Side-chain changes in a minibinder against a GAF and ANTAR domain-containing protein

The target was a GAF and ANTAR domain-containing protein.

Target sequence: MDERLLLRTFVELADNLVADFDLIDFLRLLTDRCVGMLGVTAAGVLLADPQGDLRVMAASDERVRLLELFQLQNDEGPCLECFRTGVPVTVPDLAMHTDRWPRFAAEARHSGYTAVQAFPMRLRDEVVGALNLFRTDVGDFDGVDTQIAQALADVATISLLQQRSADRSDVLNEQLQAALTSRVLIEQAKGKLAERHGLDMEQAFTALRSYARSHNRRLADLAQAFVDGTESLTDLGTDPQTTSVRPSRHPHPA

Starting binder sequence: GLSVEFEFFEDENGEDRARMILKLREGDEVLYEFSKEFDPDNGEEFREALEEMAKAYREVQKRR

Structure prediction before any mutation:
Amino acid sequence: MDERLLLRTFVELADNLVADFDLIDFLRLLTDRCVGMLGVTAAGVLLADPQGDLRVMAASDERVRLLELFQLQNDEGPCLECFRTGVPVTVPDLAMHTDRWPRFAAEARHSGYTAVQAFPMRLRDEVVGALNLFRTDVGDFDGVDTQIAQALADVATISLLQQRSADRSDVLNEQLQAALTSRVLIEQAKGKLAERHGLDMEQAFTALRSYARSHNRRLADLAQAFVDGTESLTDLGTDPQTTSVRPSRHPHPA
Amino acid sequence: GLSVEFEFFEDENGEDRARMILKLREGDEVLYEFSKEFDPDNGEEFREALEEMAKAYREVQKRR
Repeated sequence: MDERLLLRTFVELADNLVADFDLIDFLRLLTDRCVGMLGVTAAGVLLADPQGDLRVMAASDERVRLLELFQLQNDEGPCLECFRTGVPVTVPDLAMHTDRWPRFAAEARHSGYTAVQAFPMRLRDEVVGALNLFRTDVGDFDGVDTQIAQALADVATISLLQQRSADRSDVLNEQLQAALTSRVLIEQAKGKLAERHGLDMEQAFTALRSYARSHNRRLADLAQAFVDGTESLTDLGTDPQTTSVRPSRHPHPA
Repeated sequence: GLSVEFEFFEDENGEDRARMILKLREGDEVLYEFSKEFDPDNGEEFREALEEMAKAYREVQKRR
């Protein structure tokens, strides 16, 4: 771990307390730095909305985003337990917990993740979310990295508390509502696509994302257009293959 | 190695306080410790405490 990058990361997270705070960019920085510094494959953040319901607010890759959504949809998993108890949850091998989280453990394995560590984002008695770290290999989490991960969760929590002040609460709520609106639209689009094309929800999401990427569309915008009926996605069903990046055959001059 | 920890507590007046603690260890020996108390509801105090911690770490790095 690069100790200079760590301390720079703490300062950068605190610098997002300026008047133009962007919650999505803040959480993306947090998750990307966790991956870059802590020897984990992916990271995600769950935050509670004002009603106390957990939402997937950031993920370093789409496999983690889907896994977190699956956890919330099925109401079981280590990240939910962390949020509900306010206590870190460390799982060096998800296969050893199939009696505890049978659906989550199976879905994580399908996604390629075998180990997870969840850290509460809390201040005193209030838990506002969870910072979740995922690995593709079985094994214990390093004790120093574990302490650093909790410290990063604490910095993020303090930064979010600053944004909840009376003068800044409207900005945070607006950004949270925008992120929640995007997630709701994506779920609605997945459900409709699954029904129309006989896909399961995972296949529907993959198809939707592949279409968005191949057409240079934001996923949320595409989901809105599909839900509203302004775009039909009919050619999606004729090309069920994953996004196939055009084969790279350009010779590099180097 | 380097560890960073936050503690949350109330002062004598019931106001919320936080303390950041940075330790640098080699084996069982604590080579350096920095701590700073701050108001977790005050963004300027929080940022200043983090900058002081980063500065303190740079000074310790010269000793290694």

Every structure and binding outcome here was computed, and none was measured.

The first trial put tyrosine in place of Phe46 in the binder's helix, and the model returned essentially unaltered binding. Phenylalanine had rested against target Ala14, Val155 and Ile158, and tyrosine exchanged Val155 for Leu17, while binder Asp41 reached target Ser165. The site apparently tolerated a hydroxyl on the ring, but the change was not kept.

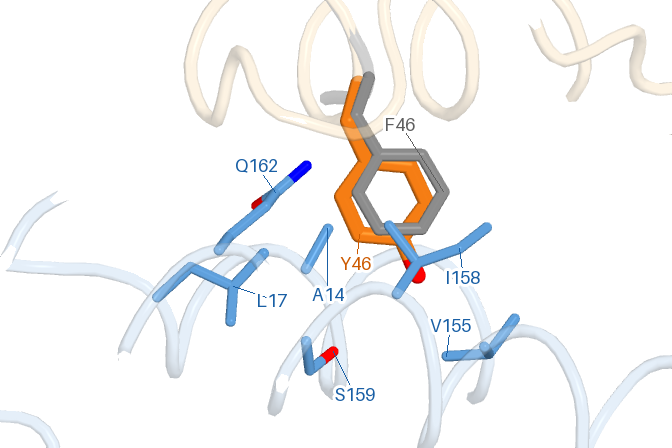
Tyrosine (orange) in place of binder Phe46 (gray), with target residues including Ala14, Leu17, Val155 and Ile158 in blue. Throughout, dashed lines are the polar contacts of just the one model drawn; the text counts only contacts that most of the models share.

With arginine in place of Phe6 on the binder's first strand, predicted recognition of the target deteriorated. The ring had lain against target Ala151, Asp154, Val155 and Ile158, whereas the variant could not be placed reliably. A charged group probably suited this largely nonpolar patch poorly, even with an aspartate nearby.

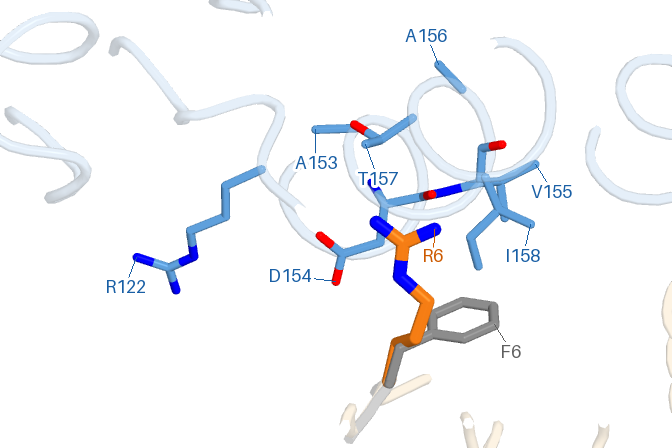
Arginine in place of binder Phe6, overlaid on the earlier pose beside target Asp154, Val155 and Ile158.

In terms of predicted binding, threonine in place of Pro40 in a binder loop was neither a gain nor a loss. Both residues hydrogen-bonded to target Gln162 through the backbone, which may explain the tolerance. Binder Glu10 gained a salt bridge to target Arg124 without evident benefit, and proline stayed.

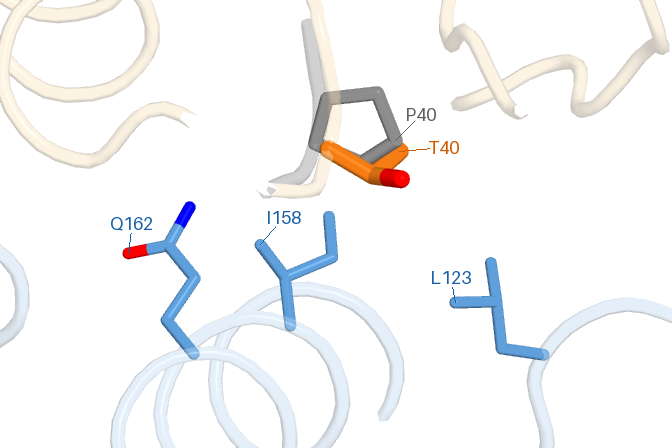
Threonine in place of binder Pro40, with target Leu123, Ile158 and Gln162.

A binder with glutamate in place of Phe8 and aspartate in place of Asn42 had lower predicted affinity than the best design so far. Phe8, on the first strand, had met target Leu123, Asp154 and Ile158, while the loop asparagine only grazed target Gln162. No dependable pose emerged. Losing the ring seemed the likelier cause, though this trial could not separate the changes.

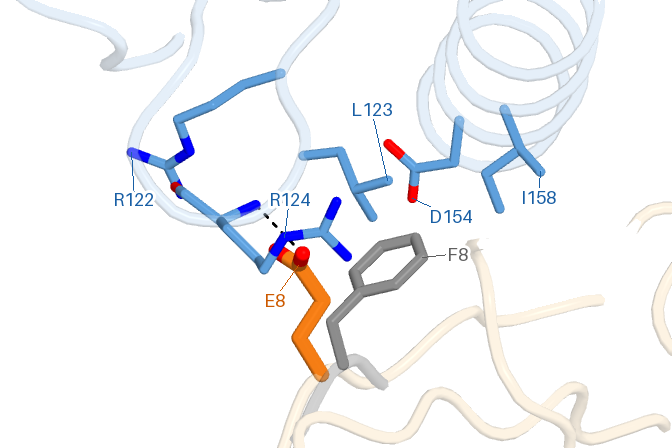
Glutamate in place of binder Phe8, with target Leu123, Asp154 and Ile158.

For glycine in place of Arg47 together with lysine in place of Tyr57, both in the binder's helix, the model indicated impaired binding. Tyrosine had hydrogen-bonded to target Glu3 and leaned on it and Leu7; arginine had merely brushed target Ala14 and Asp15. The variant's placement was uncertain. Lost aromatic packing or a helix loosened by glycine could each have contributed.

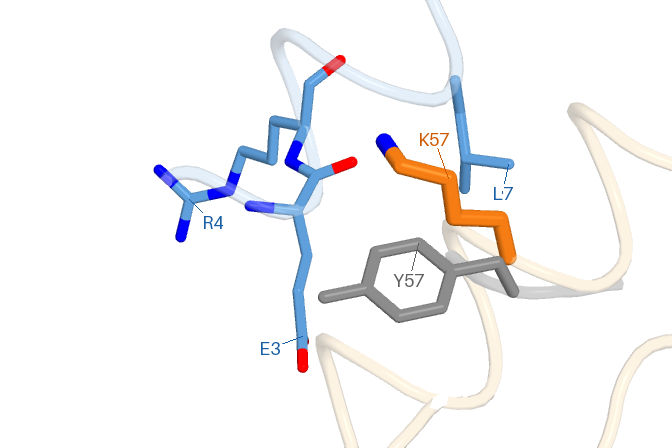
Lysine in place of binder Tyr57, overlaid on the earlier pose beside target Glu3, Arg4 and Leu7.

When glutamate in place of binder Phe8 was tried alone, predicted recognition worsened, again without a reliable pose. This change was therefore harmful by itself, plausibly because it removed the ring from target Leu123 and Ile158 and brought a negative charge near target Asp154.

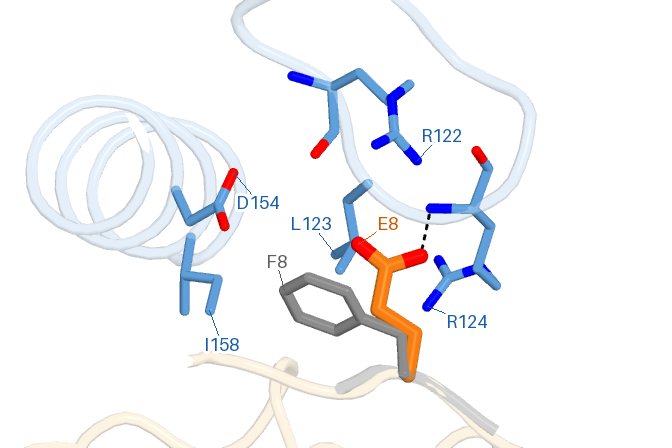
Glutamate in place of binder Phe8, among target Arg122, Leu123, Arg124, Asp154 and Ile158.

Arginine in place of Leu2, early in the binder's first strand, was a step backward in modelled binding. Leucine had sat against target Glu3. Arginine might have paired with that acid, but no convincing complex formed, suggesting that nonpolar packing mattered more here than an opposite charge.

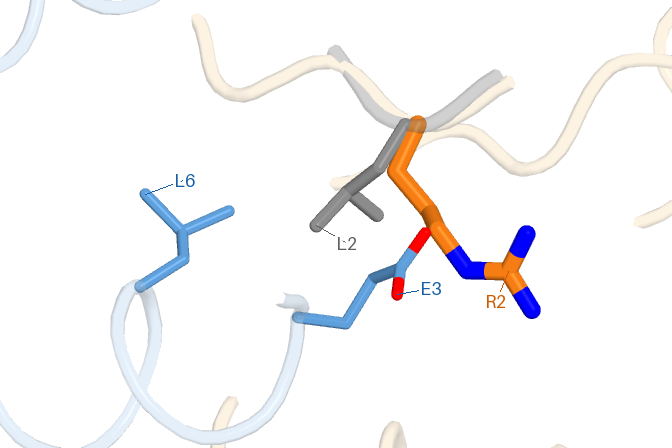
Arginine in place of binder Leu2, with target Glu3 and Leu6.

The variant with histidine in place of Val4, on the same strand, had reduced computed affinity. Valine had fitted against target Phe10 and Ala151. The new pose was doubtful, but histidine was probably too large or too polar for that hydrophobic spot.

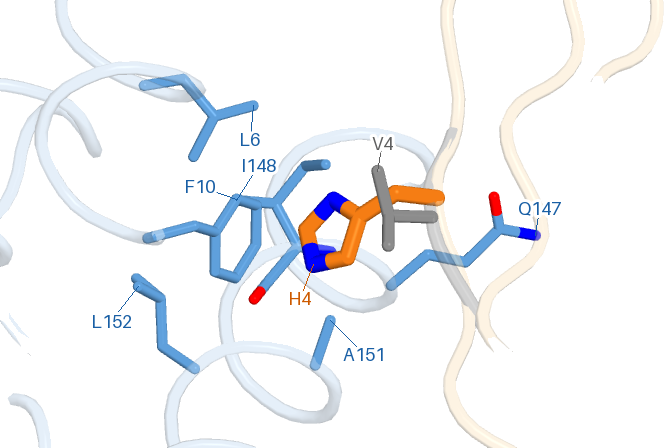
Histidine in place of binder Val4, overlaid on the earlier pose beside target Phe10, Ile148 and Ala151.

With tyrosine in place of Gly43 and valine in place of Met53 in the binder's helix, the model gave weaker binding. The glycine backbone had hydrogen-bonded to target Gln162, and methionine had lightly touched target Leu7 and Phe10. Without a settled pose, crowding by tyrosine could not be distinguished from valine's poor suitability for helices. The starting binder remained the best design so far.

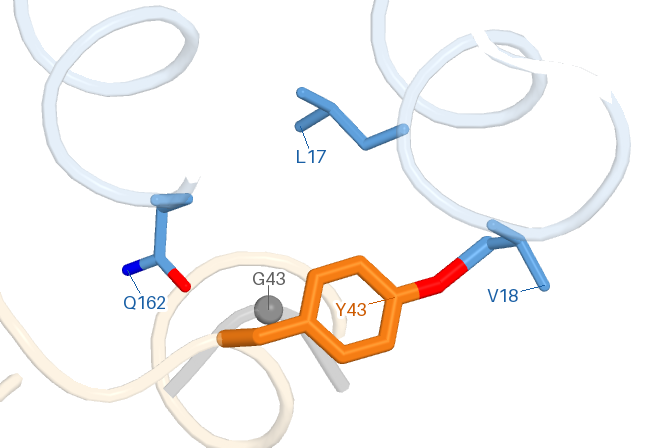
Tyrosine in place of binder Gly43, with target Leu17, Val18 and Gln162.

Once glutamate stood in place of Arg58 in the binder's helix, predicted recognition improved. Arginine had found no lasting partner, whereas glutamate formed a salt bridge with target Arg4, so reversing the charge probably turned an unfavorable neighbor into an attractive one. Binder Arg47 also settled against target Asp15, while binder Glu51 met target Val11 and no longer lay close to Asp15's like charge. The change was carried forward.

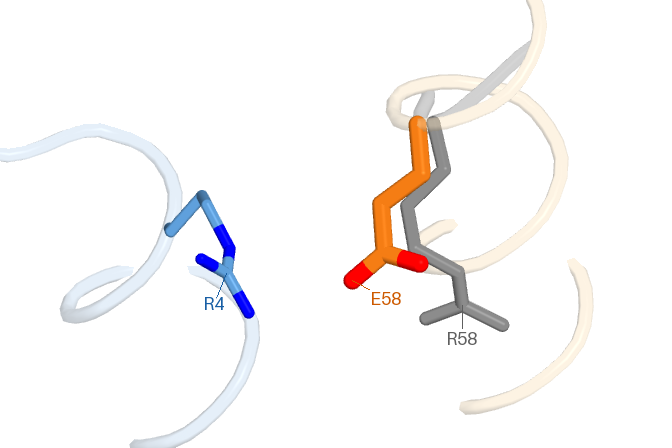
Glutamate in place of binder Arg58, with target Arg4.

For predicted binding, isoleucine in place of binder Phe46 was a large step backward from the best design so far. The ring had covered target Ala14, Val155 and Ile158, and the variant had no trustworthy pose. Since tyrosine had been tolerated, this position seemed to need an aromatic ring's reach and flat shape, beyond simple hydrophobicity.

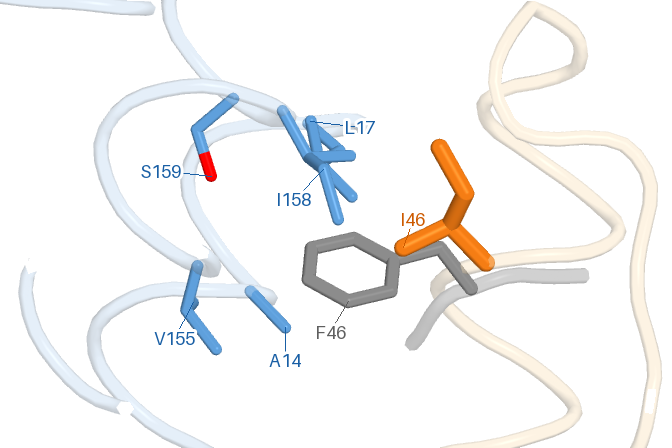
Isoleucine in place of binder Phe46, with target Ala14, Val155 and Ile158.

A binder with lysine in place of Glu51 and methionine in place of Ala54, both in the helix, had greatly increased predicted affinity. Lysine kept the contact with target Val11 and added a salt bridge to target Asp15. Methionine lay against target Leu7 and Arg8, where alanine had scarcely reached Leu7. Elsewhere, binder Leu2 gained target Leu7 and binder Pro40 gained target Leu123, while binder Val4 lost target Ile148 and Ala151. Charge pairing and fuller packing may both have helped, but neither change was tested alone. Both were kept.

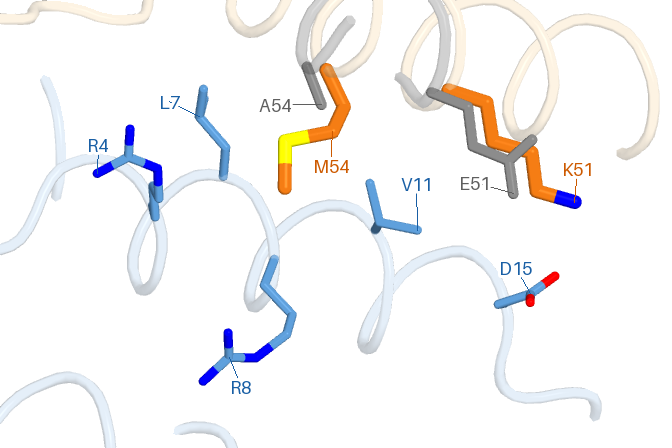
Lysine in place of binder Glu51 and methionine in place of Ala54, with target Leu7, Arg8, Val11 and Asp15.

For tryptophan in place of binder Met53, the model returned severely impaired binding. In the best design so far, this helix methionine nestled against target Leu7 and Phe10. The variant could not be positioned with confidence, perhaps because a rigid double ring did not fit where a flexible chain had.

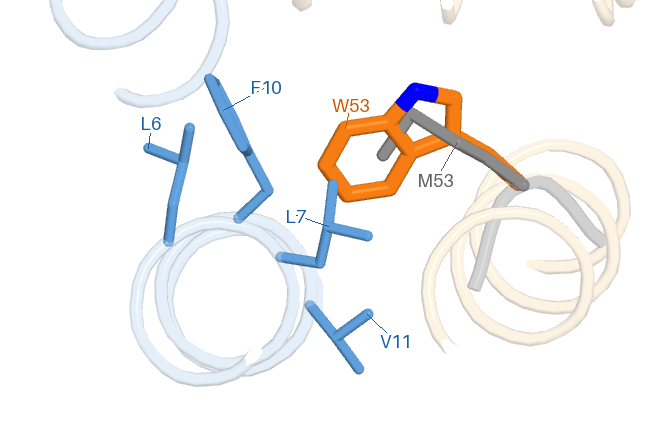
Tryptophan in place of binder Met53, overlaid on the earlier pose beside target Leu7 and Phe10.

With proline in place of Asp41 in the binder's loop, computed recognition declined. Aspartate had formed a salt bridge with target Arg124, whereas proline only skimmed target Gln162. Binder Asp16, Leu22 and Pro40 also lost packing. New contacts, including salt bridges from binder Glu10 and Arg64 to target Arg124 and Glu3 respectively, apparently did not compensate.

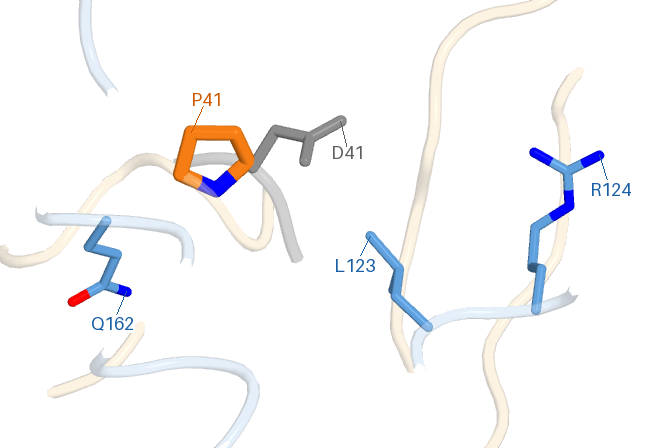
Proline in place of binder Asp41, with target Leu123, Arg124 and Gln162.

In modelled binding, arginine in place of binder Tyr57 was a major setback. Tyrosine had offered both a hydrogen bond to target Glu3 and a ring against Glu3 and Leu7, and no reliable pose survived its removal. A positive charge seemed no substitute for that combination, consistent with the earlier variant containing lysine here.

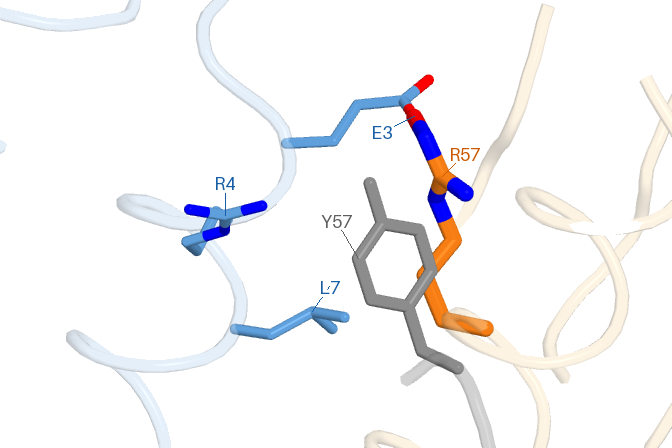
Arginine in place of binder Tyr57, with target Glu3, Arg4 and Leu7.

The variant with tyrosine in place of Arg25, on the binder's second strand, had higher predicted affinity than the best design so far. Arginine had made no persistent contact, while tyrosine rested on target Val144, probably extending the buried nonpolar surface. Binder Phe46 also gained target Ser159, and binder Leu22 left target Leu7. The change was kept.

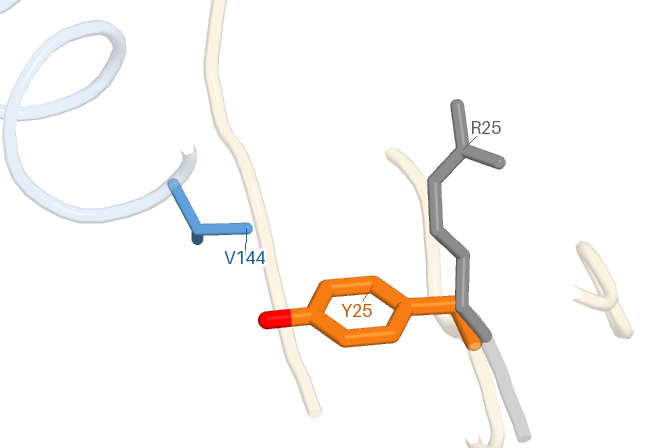
Tyrosine in place of binder Arg25, with target Val144.

For tyrosine in place of binder Phe6, the model indicated far weaker binding. Both rings touched target Phe10, Ala151, Asp154 and Val155, so the contacts did not explain the loss. Burying a hydroxyl without a good partner was one possible cost. Phenylalanine stayed.

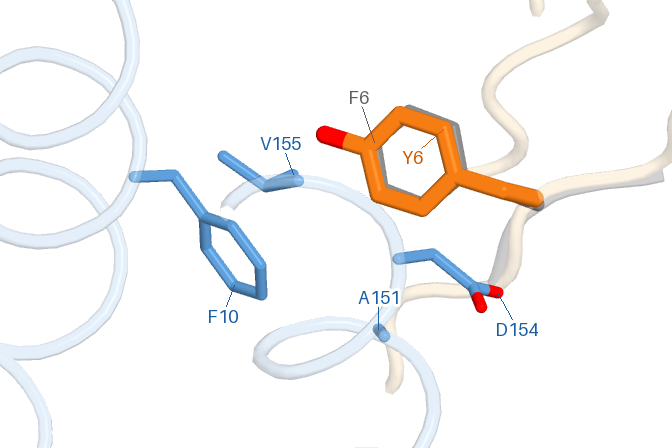
Tyrosine in place of binder Phe6, with target Phe10, Ala151, Asp154 and Val155.

The best design overall carried tyrosine in place of Arg25, lysine in place of Glu51, methionine in place of Ala54 and glutamate in place of Arg58. Its interface was modelled with confidence, and it was predicted to bind far better than the starting binder.

Final binder sequence: GLSVEFEFFEDENGEDRARMILKLYEGDEVLYEFSKEFDPDNGEEFREALKEMMKAYEEVQKRR

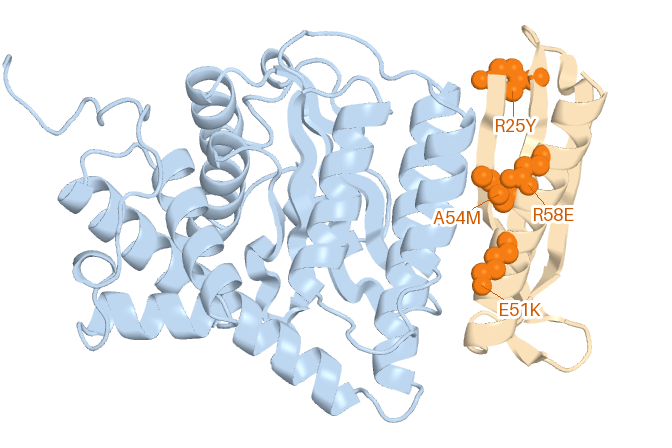
The final complex, with the target pale blue, the binder pale orange and side chains that differ from the start as orange spheres.

The predictions favored a binder with a closely fitted hydrophobic face. On its first strand, that meant aliphatic Leu2 and Val4 against target Leu7, Phe10 and Ala151, and Phe6 and Phe8 across the patch running from target Phe10 and Val155 to Leu123 and Ile158. In its helix, it meant an aromatic ring at position 46, flexible Met53, and Tyr57 beside target Glu3. Binder Tyr25 usefully extended this face to target Val144.

Around that face, the predictions favored complementary charges: binder Asp16 and Asp41 by target Arg124, binder Glu58 near target Arg4, and binder Lys51 near target Asp15, the last tested only together with Met54. The salt bridges of Glu58 and Lys51 did not persist in the final model, so a suitable local charge may have mattered more than a fixed pairing. The binder's backbone at Pro40 and Gly43 held target Gln162. The predictions disfavored charged or polar replacements along the first strand's contact face, even one hydroxyl at position 6, as well as isoleucine at 46, tryptophan at 53, a basic residue at 57 and proline at 41.